# Changing a minibinder against a cold-shock protein

The target is a cold-shock DNA-binding family protein from Hyphomicrobiales.

Target sequence: MNFFCVTITRNVRVCALEKNMTTGTVKWFNGQKGFGFIQPDDGGNDVFVHVSAVERAGLAGLAEGQKVNFELKTDKMRGKVSAENLSLA

Starting binder: QNLNSVANAIELYFEDFDGTVEEARREGEDMYEIFVKHAKSGKERKEIKKVVEEKLEEVIKEIEERKKNQ

This is the structural model for those sequences.
Amino acid sequence: MNFFCVTITRNVRVCALEKNMTTGTVKWFNGQKGFGFIQPDDGGNDVFVHVSAVERAGLAGLAEGQKVNFELKTDKMRGKVSAENLSLA
Amino acid sequence: QNLNSVANAIELYFEDFDGTVEEARREGEDMYEIFVKHAKSGKERKEIKKVVEEKLEEVIKEIEERKKNQ
Repeated sequence: MNFFCVTITRNVRVCALEKNMTTGTVKWFNGQKGFGFIQPDDGGNDVFVHVSAVERAGLAGLAEGQKVNFELKTDKMRGKVSAENLSLA
Repeated sequence: QNLNSVANAIELYFEDFDGTVEEARREGEDMYEIFVKHAKSGKERKEIKKVVEEKLEEVIKEIEERKKNQ
């Protein structure tokens, strides 16, 4: 049982300020085009994953139905969400 | 996959794209075929087609603007 906390000021801690770690199931991954979608376990919108994130995790690819842990990365400029920091669950 | 996820995927896929307009069109067609492969209905396919066409047009405009500044 873990949560993420960060200290912003000397007496204030902000827990879960940017806690985007989640677990999901690979909905599909197309290795030829190098992208796919992960369905989060919490039932949110499908999350885009690019092959570069898969390769950075040391994986050759993803299989439909594979359980994964991942971090949600939000592009602040356009508000787009992708999966990063993948690992097999 | 929903329509917001499709639009999001196109934008992220082309974020650092350095190809030609012709290459972008081919990539967009390939993505469309992949998305419709996973669509559940003809209505969803039509909606996906519209989203892909709209987003690809945006990508093409960005490519043309970058080349204009060269």

All structures and outcomes here are computed predictions, and none has been tested by experiment.

## E11D and F35T

What happens when the starting binder takes E11D in helix 1 and F35T in helix 2?

Predicted affinity decreases sharply, so the starting binder remains the parent, the best design so far. In the parent, E11 forms a salt bridge with target K80, and binder F35 rests against target W28, F35 and F37. The new design has no reliable pose. Small, polar threonine may suit that aromatic patch poorly, but neither change is tested alone.

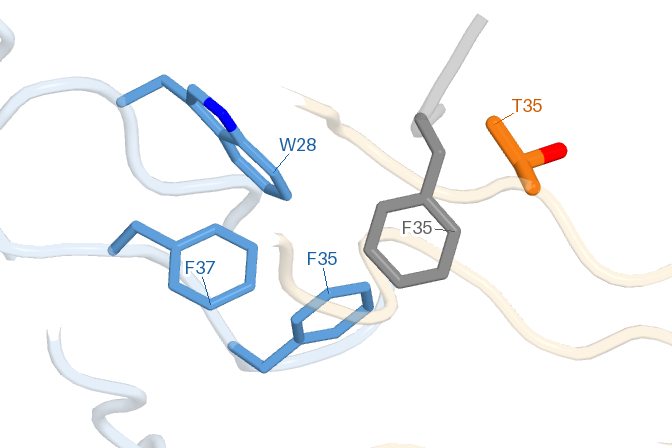
Binder F35T, laid onto the parent's pose, with the old side chain gray, the new one orange and target W28, F35 and F37 blue. Throughout, dashed lines are the polar contacts of just the one model drawn; the discussion ignores those that don't recur across predictions.

## F35W

How does the binder fare with tryptophan at position 35?

F35W is predicted to impair binding, and the parent stays. Like phenylalanine, tryptophan contacts target W28, F35 and F37. Elsewhere, binder E15 gains a salt bridge with target R78, while binder Q1 loses contact with target F37. The larger ring may shift how the binder sits.

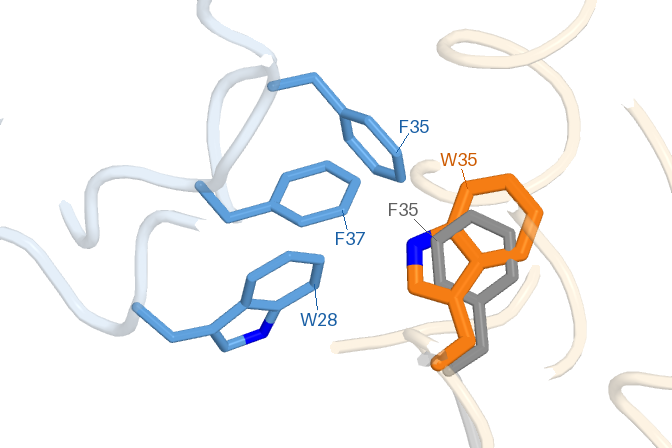
Binder F35W beside target W28, F35 and F37.

## E11R and F35Y

What follows from pairing E11R with F35Y?

The pair is computed to be highly unfavorable and is dropped. No dependable pose shows what becomes of the salt bridge to target K80 or the aromatic packing. Arginine could repel that lysine, and tyrosine brings a hydroxyl to a nonpolar patch, so either change could contribute.

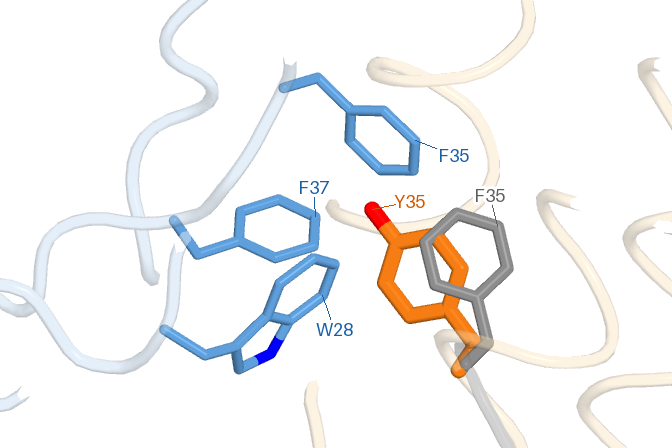
Binder F35Y, overlaid on the parent's pose, with target W28, F35 and F37.

## N8G and E27D

Does shortening two binder side chains, through N8G and E27D, help or hurt?

Predicted affinity decreases, and neither change is kept. Binder N8 lies against target K80 and hydrogen-bonds to the backbone of target V81, whereas glycine only grazes K80. Binder D27 preserves the salt bridge with target K33. Binder Q1 and L12 also lose their packing against target F37 and K80, respectively. The losses point toward N8G, though they do not clear E27D.

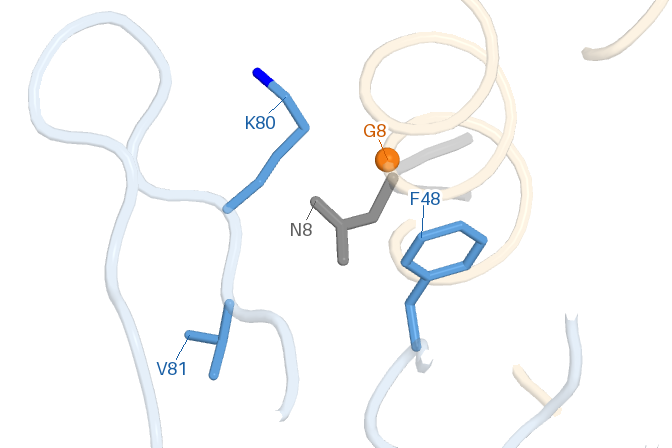
Binder N8G near target F48, K80 and V81.

## E27L

What does E27L do in helix 2?

It is predicted to impair binding severely and is discarded. Binder E27 forms a salt bridge with target K33, which uncharged leucine cannot make, and the design's placement becomes uncertain. This charge pair probably helps position helix 2.

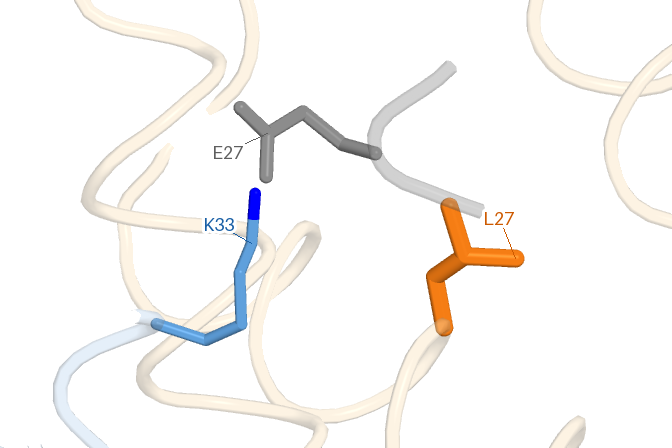
Binder E27L, placed on the parent's pose, beside target K33.

## E11L and E58K

How do E11L in helix 1 and E58K in helix 3 compare with the parent?

Predicted affinity is about the same, and the parent stays. Leucine gives up the salt bridge with target K80 and only brushes that residue. Binder position 58 has no lasting target contact before or after. Binder E15 is no longer close to the like-charged target D75, so either the bridge matters little or reduced repulsion offsets its loss.

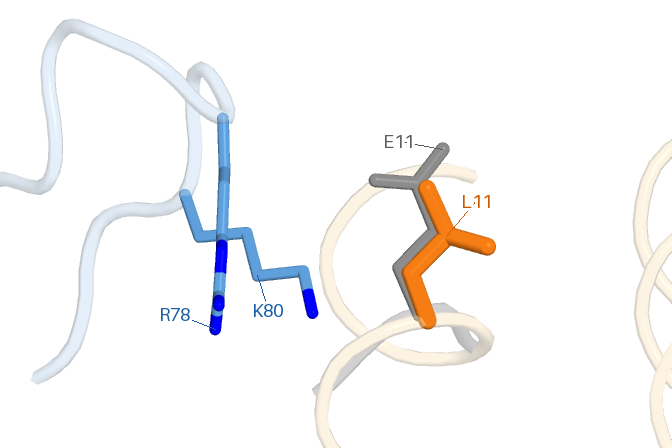
Binder E11L with target R78 and K80.

## S5A

What is the effect of removing a hydroxyl from helix 1 with S5A?

The change is computed to be roughly neutral and is not adopted. Binder S5 contacts target F37 and hydrogen-bonds to the backbone of target D46. Alanine loses the bond but packs against both residues, which may compensate.

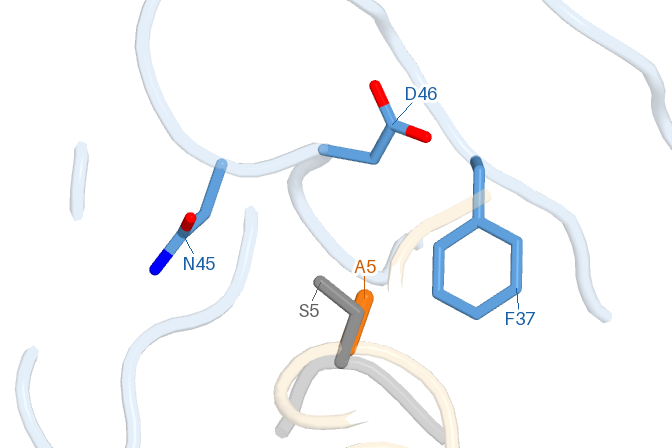
Binder S5A near target F37, N45 and D46.

## Q1S and Y32L

What comes of Q1S at the binder's N-terminus together with Y32L in helix 2?

The pair is predicted to improve binding, and this design becomes the parent. Binder Q1 lies against target F37 and makes a backbone hydrogen bond to target D46, while serine merely skims target N45. Binder S5 gains packing against D46. Binder position 32 has no steady target contact in either form, though it could influence how the helices pack. The contacts do not establish which change is responsible.

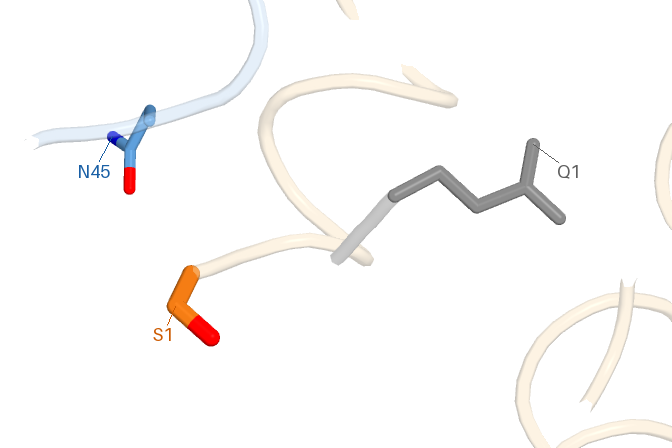
Binder Q1S near target N45, with the old binder laid onto the new pose.

## N8R

How does the new parent respond to N8R in helix 1?

Predicted affinity decreases greatly, so N8 stays. The asparagine sits against target K80, and with arginine no trustworthy pose emerges. A long, positive side chain may crowd or repel that lysine.

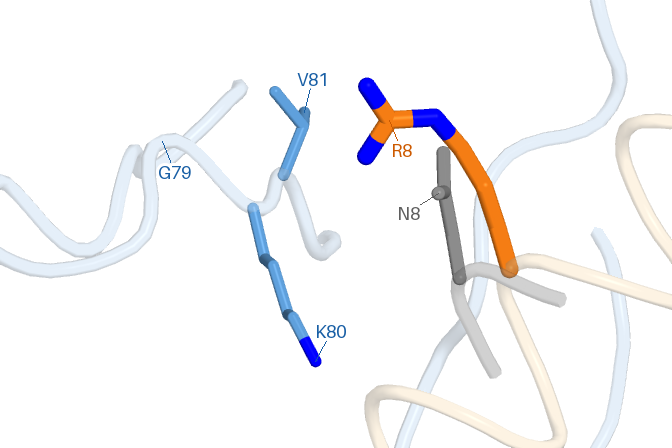
Binder N8R beside target G79, K80 and V81.

## F35Y

What does binder F35Y do on its own?

It is computed to be strongly unfavorable and is dropped. Tyrosine still meets target W28, F35 and F37, although binder S5 loses its packing against target D46. So small a contact difference hardly explains the outcome, but burying a hydroxyl among aromatic rings may be costly. F35Y could therefore have been enough to cause the earlier result with E11R.

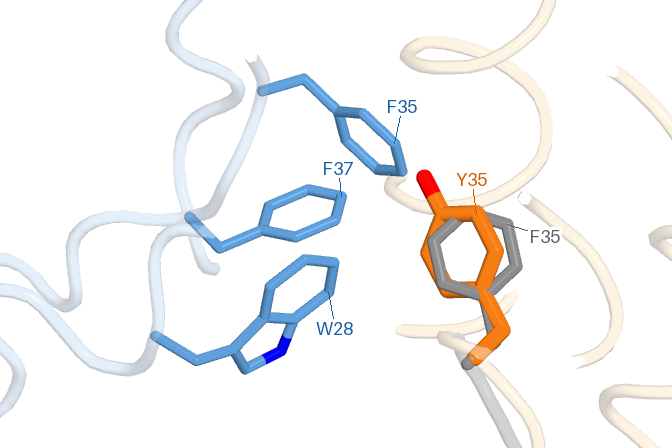
Binder F35Y among target W28, F35 and F37.

## Y13E

What happens when Y13E replaces a ring in helix 1 with an acid?

The change is predicted to impair binding greatly, and Y13 is retained. The tyrosine packs against target F35, whereas glutamate makes only glancing contact with target F48 and H50. A carboxylate is costly to remove from water and probably covers this aromatic surface poorly.

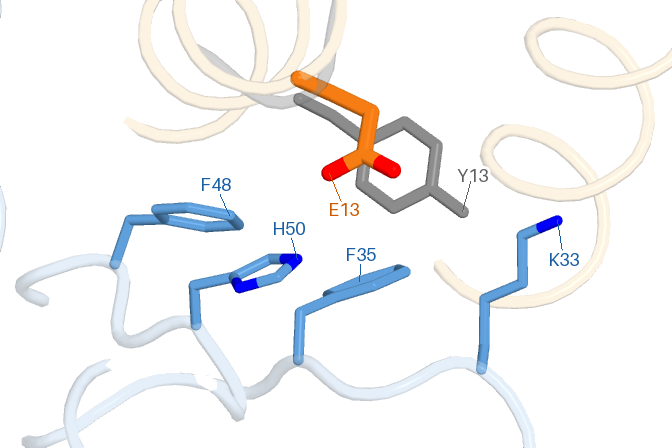
Binder Y13E with target K33, F35, F48 and H50.

## A9G

Does removing a methyl group from helix 1 with A9G make a difference?

Predicted affinity increases, and A9G is carried forward. Binder A9 packs against target F37 and F48, which glycine scarcely reaches, but binder N2 gains a hydrogen bond to the backbone of target D46. Although glycine usually destabilizes a helix, its small size may let this one settle better against the target's rings.

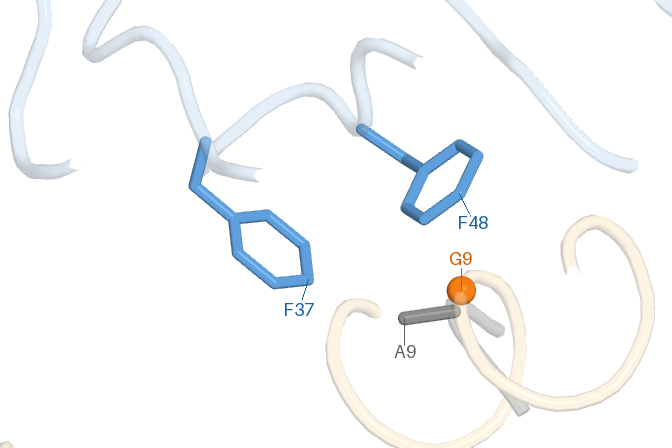
Binder A9G facing target F37 and F48.

## E27Y and H38L

How does the binder fare with E27Y and H38L, both in helix 2?

The pair is computed to be very unfavorable and is not kept. In the parent, E27 pairs with target K33 and H38 leans on target W28. The new design cannot be placed with confidence. Losing the negative charge echoes E27L, but losing the histidine ring may also count.

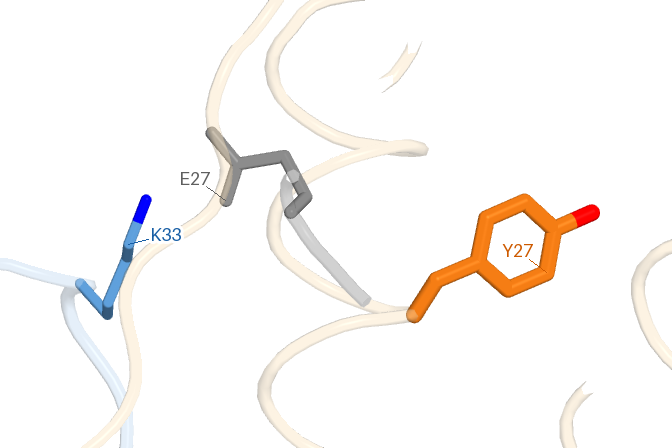
Binder E27Y, superimposed on the parent's pose, near target K33.

## V6I and F35I

What results from V6I in helix 1 combined with F35I in helix 2?

The pair is predicted to improve binding, and both changes enter the parent. Binder position 6 touches target F37 only lightly, before and after. Binder I35 keeps contact with target W28 and F35 but gives up F37, and binder N2 gains packing against target D46. An aromatic ring thus appears unnecessary at binder position 35. A compact, nonpolar side chain may fit better, though the gain cannot be assigned to either change alone.

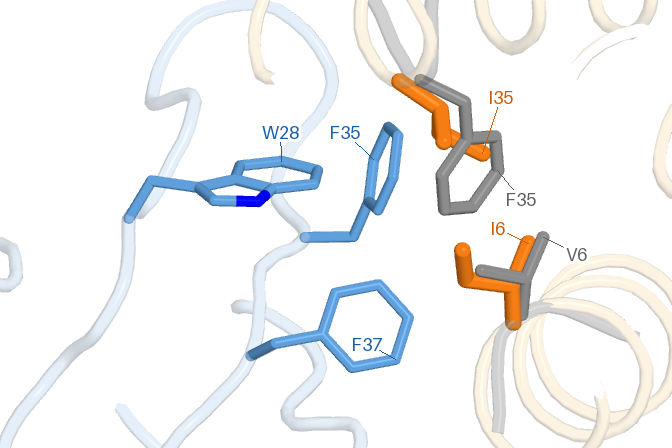
Binder F35I and V6I with target W28, F35 and F37.

## G9M and H38W

What happens when G9M and H38W enlarge residues in helices 1 and 2?

Predicted affinity decreases steeply, and the parent stands. Its G9 grazes target F48 and its H38 rests on target W28, while the new design finds no convincing pose. Crowding by methionine would fit the earlier preference for glycine over alanine, but tryptophan may be too bulky as well.

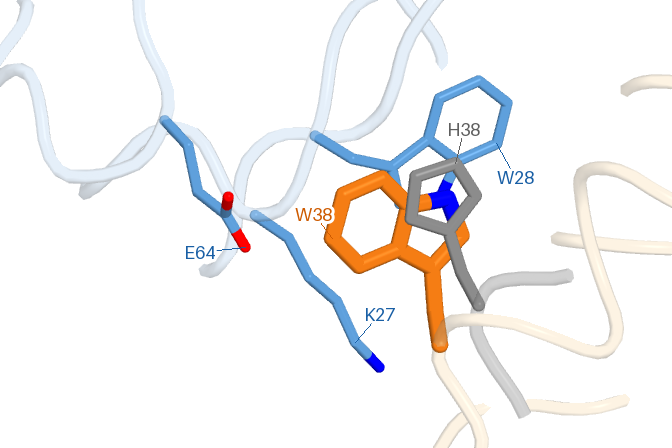
Binder H38W near target K27, W28 and E64.

## Y13E on the later parent

How does Y13E fare now that the binder carries I6, G9 and I35?

It is again computed to be highly unfavorable and is discarded. In this parent, Y13 packs against target F35, F48 and H50 and hydrogen-bonds to the backbone of target K33. With glutamate, the bound arrangement is uncertain. The ring and its hydroxyl may both matter, and glutamate substitutes for neither.

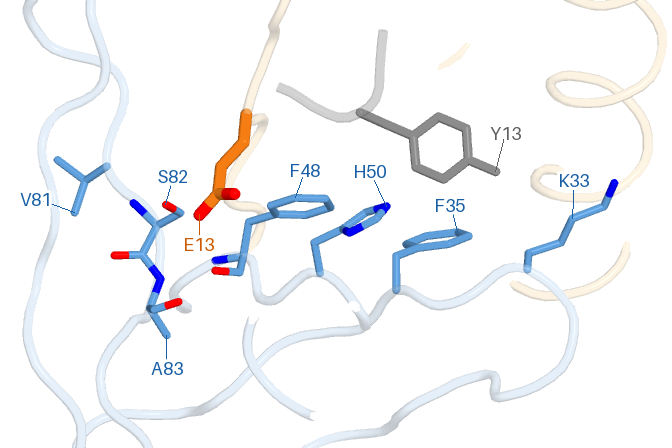
Binder Y13E, laid onto the parent's pose, with target K33, F35, F48 and H50 among the residues drawn.

## S5A and E15P

What do S5A and E15P do together in helix 1?

They are predicted to impair binding severely, and neither is kept. Binder A5 trades serine's hydrogen bond to the target D46 backbone for packing against target F37 and D46. Binder E15 lies near the like-charged target D75, while proline just brushes target R78.

Binder I6 gains packing against target F37, and binder E62 a salt bridge with R78. However, binder N2 loses its hydrogen bond to the D46 backbone, and binder Y13 loses contact with target F48. Proline, which disrupts helices, is the likelier cause, since S5A alone is about neutral, albeit on an earlier parent.

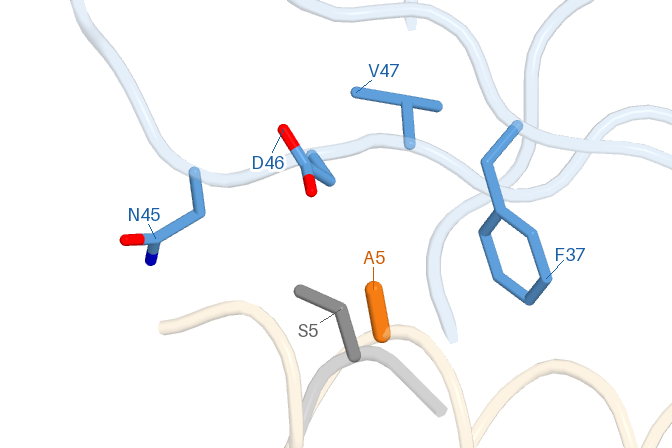
Binder S5A beside target F37, N45, D46 and V47.

## E11S

How does E11S in helix 1 affect the design?

Predicted affinity is essentially unchanged, and the parent keeps E11. Serine loses the salt bridge with target K80 but packs against that lysine. Together with the E11L design, this suggests that the bridge is dispensable, unlike the one between binder E27 and target K33.

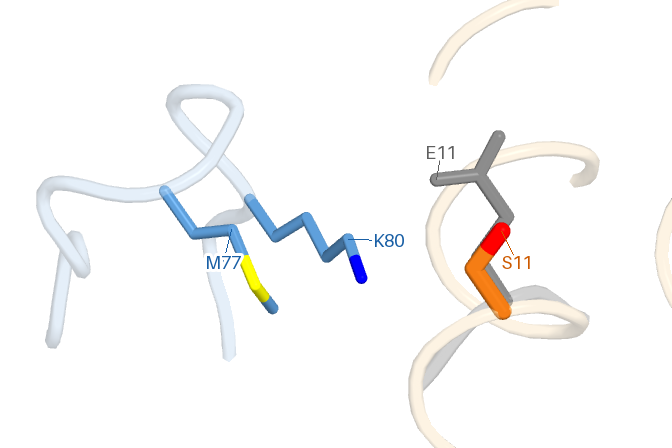
Binder E11S with target M77 and K80.

## S1A

What does S1A do at the binder's N-terminus?

The change is computed to be unfavorable, so S1 stays. Serine lightly touches target N45, and alanine instead lightly touches target K27. Such faint contacts do not explain the result, though serine may help cap the start of helix 1.

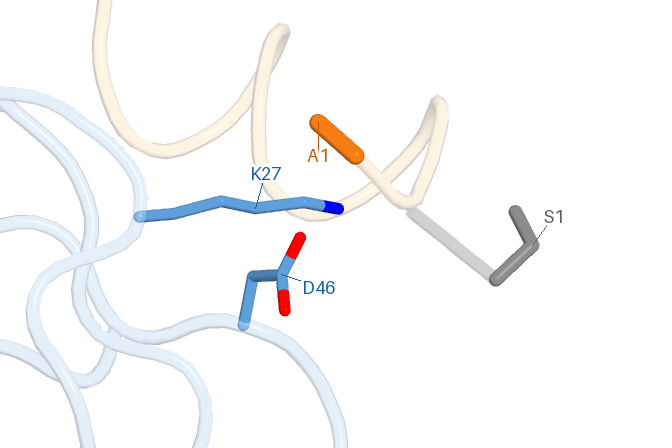
Binder S1A near target K27 and D46, with the old binder overlaid on the new pose.

## The resulting design

The best design carries Q1S, V6I, A9G, Y32L and F35I. Its predicted affinity is far higher than that of the starting binder, and its interface is modelled with confidence.

Final sequence: SNLNSIANGIELYFEDFDGTVEEARREGEDMLEIIVKHAKSGKERKEIKKVVEEKLEEVIKEIEERKKNQ

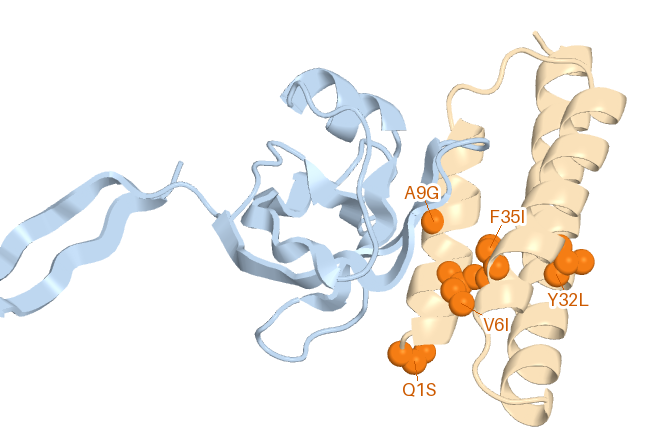
The whole final complex, with the target pale blue, the binder pale orange and side chains that differ from the start as orange spheres.

## What this target wants from a binder

The predictions favor covering the aromatic face of the target's strands, especially W28, F35 and F48, with well-fitted, largely nonpolar side chains. Binder L12, Y13, M31, I34, I35 and H38 provide that cover. Position 13 favors tyrosine strongly over glutamate, and position 35 suits isoleucine or phenylalanine. L12, M31 and I34 are never changed, and H38 never alone, so their roles rest mainly on modelled contacts.

Along binder helix 1, the predictions favor glycine at position 9, asparagine at 8 beside target K80, and serine over alanine at the preceding position 1. Binder N2 and S5 hydrogen-bond to the target D46 backbone. In helix 2, they favor an acid at position 27 to pair with target K33, which binder D30 also engages. Binder position 11 tolerates losing its charge.

On the binder, the predictions argue against tyrosine or tryptophan at 35, glutamate at 13, arginine at 8 and a hydrophobic residue at 27. Less certainly, because the evidence comes from paired changes, they also disfavor threonine at 35, added bulk at 9 or 38, and proline at 15.